# Fitting a nanobody to a MerR-type helix-turn-helix protein

How does a binder grip a surface crowded with charge? This site, on an HTH MerR-type domain-containing protein from unclassified Caudoviricetes, mixes arginines and lysines with a glutamate and some hydrophobic side chains. Covering a charged group strips away its water, a cost that new interactions must repay.

Target sequence: MLKDNINYLRIGEVAKRIDKTTQTIKSWYGWAEFTGDKEIQSGLPTIYRFDKRGTRYFKESDIPQLEKWYNKYISYGTMSNYLKAKKK

Starting nanobody: EVQLVESGGGLVEAGGSLRLSCVASGLDFEDISMAWFRQVPGQEREFVSHIAWVFSITYYADSVKGRFTISRDNAKNAMYLQMNELKPDDTAVYYCAAEFSVFPSVRIPEEYDFWGQGTQVTVSS

The predicted pose of the binder on its target:
Amino acid sequence: MLKDNINYLRIGEVAKRIDKTTQTIKSWYGWAEFTGDKEIQSGLPTIYRFDKRGTRYFKESDIPQLEKWYNKYISYGTMSNYLKAKKK
Amino acid sequence: EVQLVESGGGLVEAGGSLRLSCVASGLDFEDISMAWFRQVPGQEREFVSHIAWVFSITYYADSVKGRFTISRDNAKNAMYLQMNELKPDDTAVYYCAAEFSVFPSVRIPEEYDFWGQGTQVTVSS
């Protein structure tokens, strides 16, 4: 979807771009929520909506931010280890 | 136009079960987080349960944990609350609510953008 010359993507389009499933991307947001950690949460791209229907959109230019995020927290097996290190 | 419609309330004896439904319209349902709240007259709305747009995440109030189960069916635009082992203290008007926050404070009524009109649940002893 183009708006003001910015391309906005649905989660399925984002998933295809990074070779993941929509469920996988949702799980990253779910994990960030579970941690309660503001640094982890702020590292994820903003999610946009444009009407009362609440349909979620991702800015195409934010895909590198999403990839950087999962490399930092996910690709090192870090999700479980990070939680253990925090020890509440 | 956004509408949330609860159903399934009624009168039940202690130890019984009920299943509440909330049907949503005017929303992109799979993108919406939803919750159940309940209210006794003269008191604040009390958090019962939340199911996130990330449907692997659910939250429960301690008072209902193990007895109530929240679920959703995105194909039917519906959220459910299965209530087992009901107690007189569960007597209240039950409201469904919807919100769009990415990282919500799930227990805070003011975080919710849309509300249903409520369905009465009465548990007799």

Every structure and outcome here comes from a prediction model, with no binding measured. Numbering is sequential along each chain and follows no antibody scheme. All replacements are in the nanobody, whose binding loops are CDR1, CDR2 and CDR3. Each mutant is built from and compared with the incumbent, the best design so far.

## What does Phe55 to Ile do in CDR2?

Result: Predicted binding is improved, and this mutant becomes the incumbent. Phenylalanine only grazes target Gln23 and Lys26, whereas isoleucine rests against Gln23. The compact, branched side chain may fit this helix more easily.

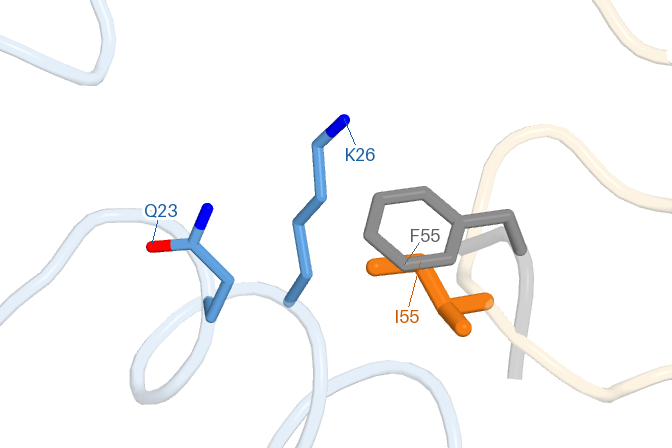
Phe55 to Ile near target Gln23 and Lys26, with the old side chain gray, the new one orange and target residues blue. In every panel, a dashed line is a polar contact in that particular model; a bond that most other predictions lack is treated as absent in the text.

## How do Trp53 to Glu, Phe100 to Leu and Phe103 to His fare together?

Result: Predicted binding is sharply reduced, so the incumbent stays. In CDR2, Trp53 lies against target Lys26, Tyr29, Ile47 and Arg56. In CDR3, Phe100 covers target Arg49 and Gly54, while Phe103 meets target Tyr29, Ala32, Glu33 and Gln41. The mutant cannot be placed reliably. Lost aromatic packing is a plausible cause, but no single replacement can be blamed.

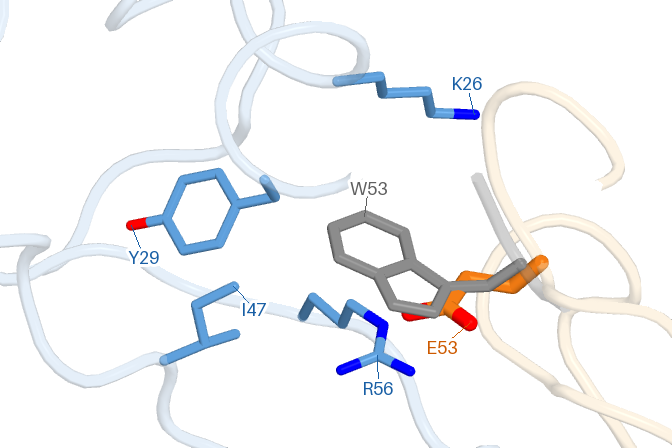
Trp53 to Glu, overlaid on the earlier pose, with target Lys26, Tyr29, Ile47 and Arg56.

## What happens with Ser33 to Ile in CDR1?

Result: This replacement is expected to hurt badly and is dropped. Serine makes no consistent target contact, yet isoleucine leaves the binding position uncertain. The contacts do not explain this, though extra bulk might disturb the loops.

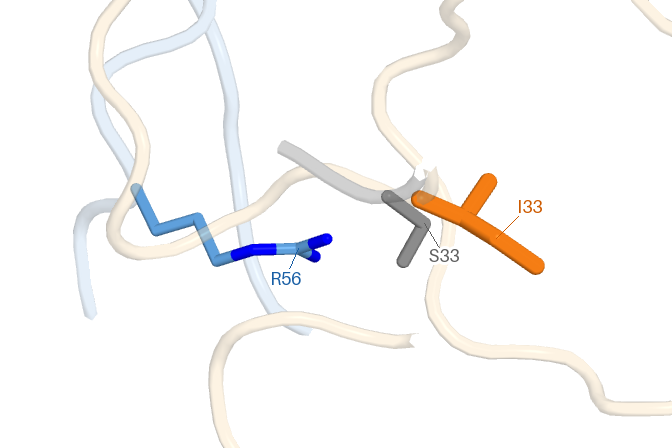
Ser33 to Ile, overlaid on the earlier pose, near target Arg56.

## Does Asp28 to Ser in CDR1 matter?

Result: Predicted binding is greatly reduced, and Asp28 stays. Aspartate forms a salt bridge with target Arg10, packs against and hydrogen-bonds to Thr55, and pairs backbones with Arg53. The mutant has no dependable pose, perhaps because short, neutral serine cannot support that whole network.

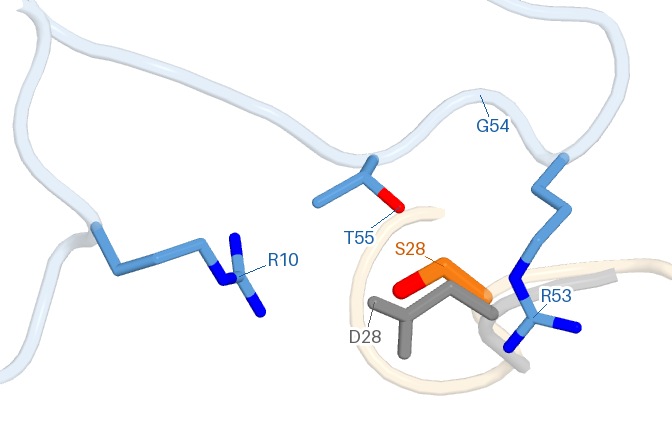
Asp28 to Ser beside target Arg10, Arg53, Gly54 and Thr55.

## How does Phe100 to Glu play out in CDR3?

Result: The change is expected to hurt severely, so the incumbent holds. Phenylalanine lies against target Arg49 and Gly54, and its backbone hydrogen-bonds to Arg56. Glutamate looks like a natural partner for arginines, but no convincing complex emerges. Opposite charge apparently cannot substitute for a broad ring.

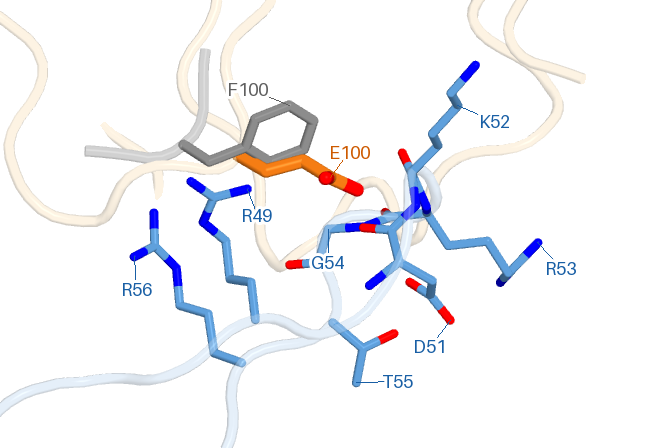
Phe100 to Glu, overlaid on the earlier pose, with target residues including Arg49, Gly54 and Arg56.

## What follows from Tyr59 to Thr in CDR2?

Result: Predicted binding is essentially unchanged, and Tyr59 remains. Tyrosine hydrogen-bonds to target Glu33, while the shorter threonine makes no lasting contact. That bond seems to contribute little here.

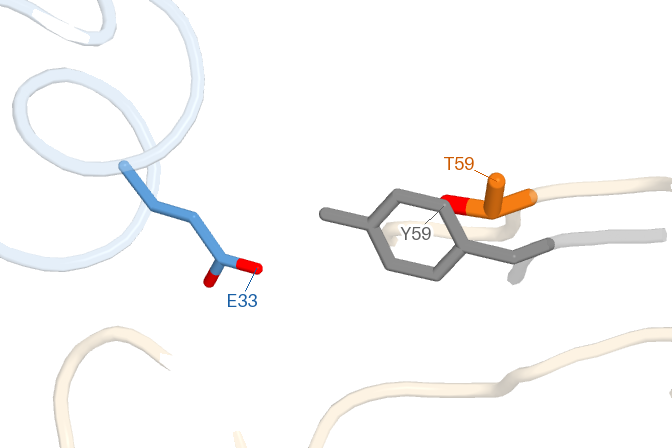
Tyr59 to Thr near target Glu33.

## What about Trp53 to Tyr in CDR2?

Result: Predicted binding is strongly reduced, and the mutant is discarded. Tryptophan spans target Lys26, Tyr29, Ile47 and Arg56, but with tyrosine the nanobody has no trustworthy placement. A single ring may be too small for this patch.

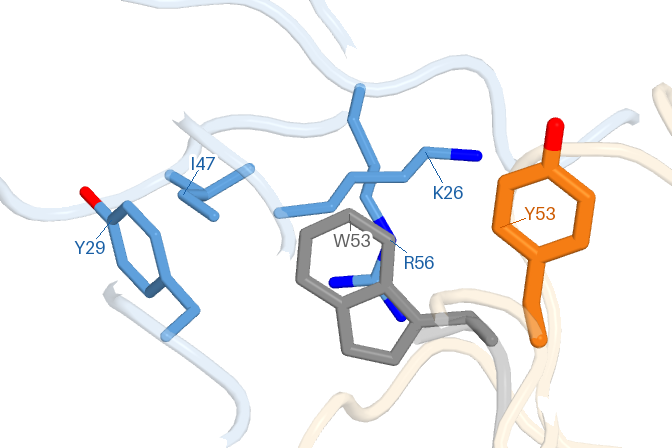
Trp53 to Tyr, overlaid on the earlier pose, with target Lys26, Tyr29, Ile47 and Arg56.

## Does Val54 to Thr in CDR2 make a difference?

Result: It is expected to help and is carried forward. Threonine keeps valine's packing against target Tyr29 and Gly30 and adds Lys26. Elsewhere, binder Pro104 gains contact with target Glu33. A similar shape bearing a hydroxyl may better suit this partly polar surface.

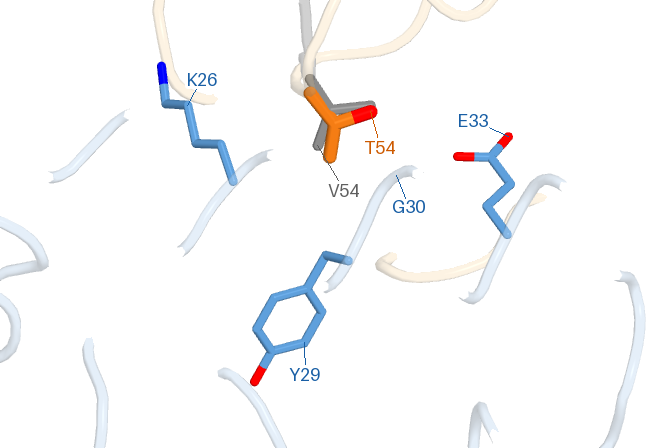
Val54 to Thr with target Lys26, Tyr29, Gly30 and Glu33.

## How does Ile32 to Gln fare in CDR1?

Result: Predicted binding is improved, giving a new incumbent. Isoleucine merely brushes target Arg53, whereas glutamine hydrogen-bonds to the backbone of Arg53 and Gly54. Binder Phe100 also gains packing against target Ile47, Tyr48 and Arg56, suggesting that the amide helps seat this target loop.

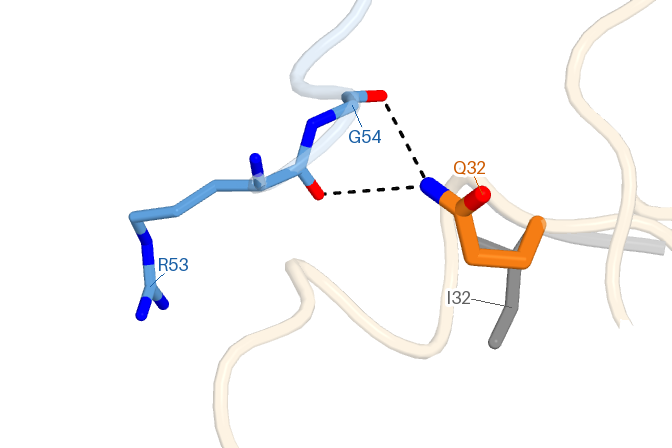
Ile32 to Gln beside target Arg53 and Gly54.

## What does Val102 to Leu do in CDR3?

Result: The incumbent stays, with predicted binding about the same. Both side chains touch target Tyr29 and Ile47, but leucine loses Thr46. Also gone are binder Ser101's backbone hydrogen bond to target Arg56 and binder Phe103's contact with target Leu44. The retained hydrophobic packing may be enough.

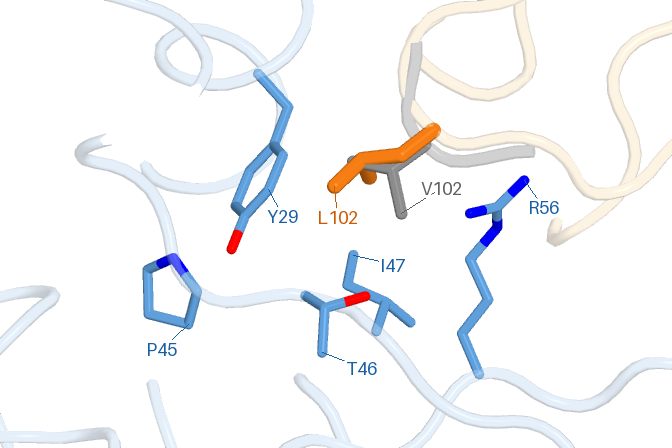
Val102 to Leu with target Tyr29, Pro45, Thr46, Ile47 and Arg56.

## What comes of combining Ala52 to Ser, Ile57 to Asn and Glu99 to Thr?

Result: Together they are expected to help, and all three enter the incumbent. In CDR2, Ser52 hydrogen-bonds to target Glu33, which alanine scarcely reaches. Where Ile57 simply rests on target Gly30, Asn57 hydrogen-bonds to that residue's backbone and to target Glu33 and Tyr82. CDR3 position 99 only skims target Arg56 either way.

Binder Tyr59 gains packing against target Glu33, while binder Asp31, Ser101 and Val102 give up some contact. The new polar network plausibly drives the gain, but no replacement is isolated.

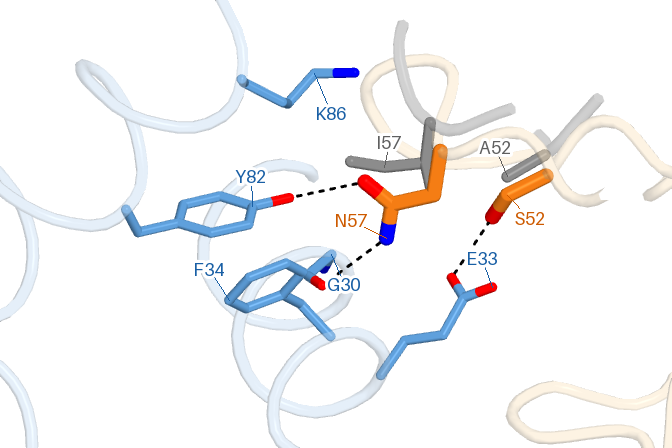
Ile57 to Asn and Ala52 to Ser with target Gly30, Glu33, Phe34, Tyr82 and Lys86.

## Where does Ser52 to Val in CDR2 lead?

Result: Predicted binding is reduced by a large margin, so serine stays. Valine has no hydroxyl for the hydrogen bond to target Glu33 and hardly contacts it. Since earlier incumbents manage with alanine, valine's branched bulk may also be a problem.

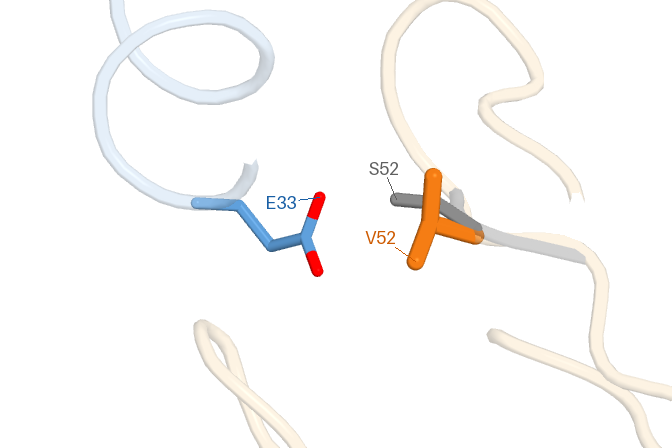
Ser52 to Val near target Glu33.

## How does Trp53 to Tyr fare in the current incumbent?

Result: It is again expected to hurt greatly and is rejected. Tyrosine keeps contact with target Arg56 but loses Lys26, Tyr29 and Ile47. This supports the idea that CDR2 needs tryptophan's larger ring system to bridge the target's helix and loop.

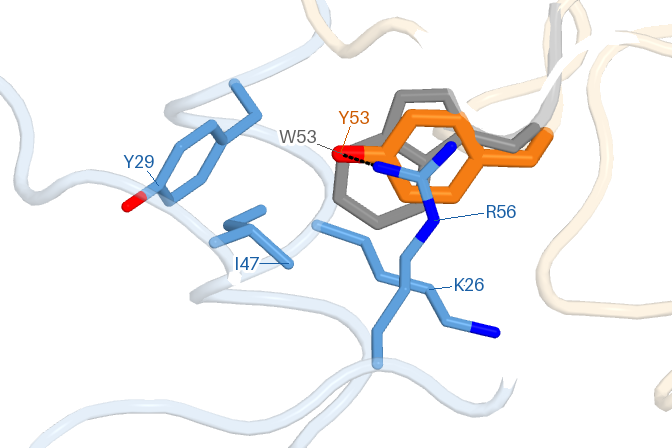
Trp53 to Tyr with target Lys26, Tyr29, Ile47 and Arg56.

## What do Asp28 to Arg, Phe100 to Asn and Phe114 to Asn do together?

Result: Predicted binding is reduced, and none is kept. In CDR1, Arg28 puts a positive charge beside target Arg10, although binder Glu30 picks up a salt bridge there. In CDR3, Asn100 hydrogen-bonds to target Arg49 and Gly54 but loses the ring's packing against Ile47, Tyr48 and Arg56. Binder Asn114 gives up phenylalanine's contact with target Lys52. Repulsion and lost packing could both contribute.

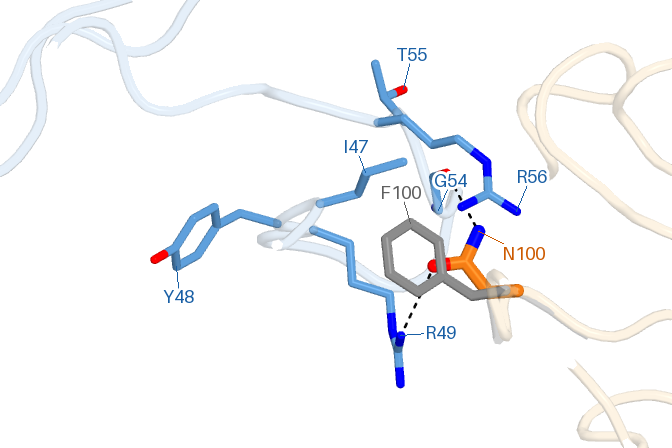
Phe100 to Asn with target residues including Ile47, Tyr48, Arg49 and Arg56.

## What is the effect of Asp31 to Asn in CDR1?

Result: Predicted binding is effectively unchanged, so Asp31 remains. Asparagine still packs against target Arg56 and bonds to it through its own backbone, but the side-chain hydrogen bond disappears. Binder Glu30 gains a backbone hydrogen bond to target Lys26. Binder Asp28 loses its salt bridge to target Arg10, suggesting that this bridge alone does not explain Asp28's value.

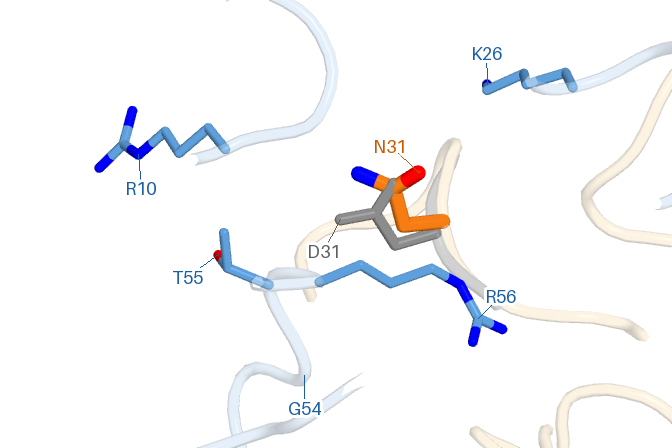
Asp31 to Asn with target Arg10, Lys26, Gly54, Thr55 and Arg56.

## How do Asp31 to Glu, Ser56 to Pro and Phe100 to Met combine?

Result: The combination is expected to hurt, and the incumbent stands. Glu31 in CDR1 adds a salt bridge to target Arg10. Pro56 in CDR2 loses serine's backbone hydrogen bond to target Lys86. Met100 in CDR3 reaches target Lys52 but stops packing against Ile47, Tyr48 and Arg56, and binder Asp113 loses its salt bridge to target Arg49. The losses seem to outweigh the gains, though their shares are unknown.

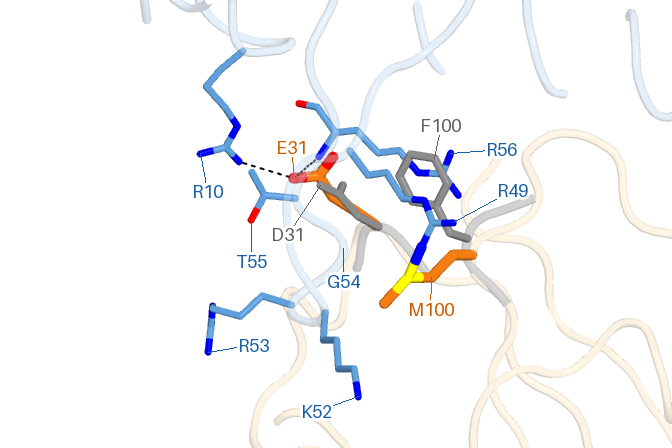
Phe100 to Met and Asp31 to Glu with target residues including Arg10, Arg49, Lys52 and Arg56.

## What this target wants from a binder

The best design carries Ile32 to Gln, Ala52 to Ser, Val54 to Thr, Phe55 to Ile, Ile57 to Asn and Glu99 to Thr. Its predicted binding is greatly improved over the start, and its interface is modelled with confidence.

Final nanobody: EVQLVESGGGLVEAGGSLRLSCVASGLDFEDQSMAWFRQVPGQEREFVSHISWTISNTYYADSVKGRFTISRDNAKNAMYLQMNELKPDDTAVYYCAATFSVFPSVRIPEEYDFWGQGTQVTVSS

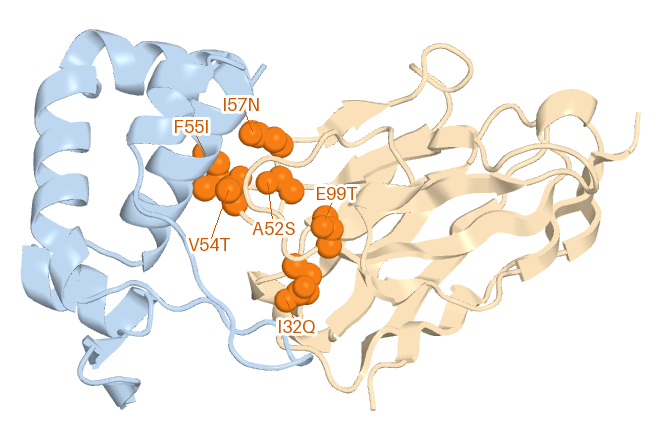
The final complex, with the target pale blue, the binder pale orange and side chains that differ from the start as orange spheres.

The predictions favor large aromatic anchors: Trp53 across target Lys26, Tyr29, Ile47 and Arg56, and Phe100 against the target loop bearing Arg49 and Gly54. Compact Thr54 and Ile55 suit the neighboring helix, while position 102 accepts valine or leucine.

Around these anchors, they favor well-placed polar groups. Binder Asp28 and Gln32 hold the target loop from Arg53 to Thr55, and binder Ser52 and Asn57 hydrogen-bond to target Glu33.

They disfavor shrinking either anchor, putting serine at position 28, or adding branched hydrophobic bulk at 33 or 52. Even on this positively charged site, trading Phe100's ring for a negative charge is expected to cost far more than it gains.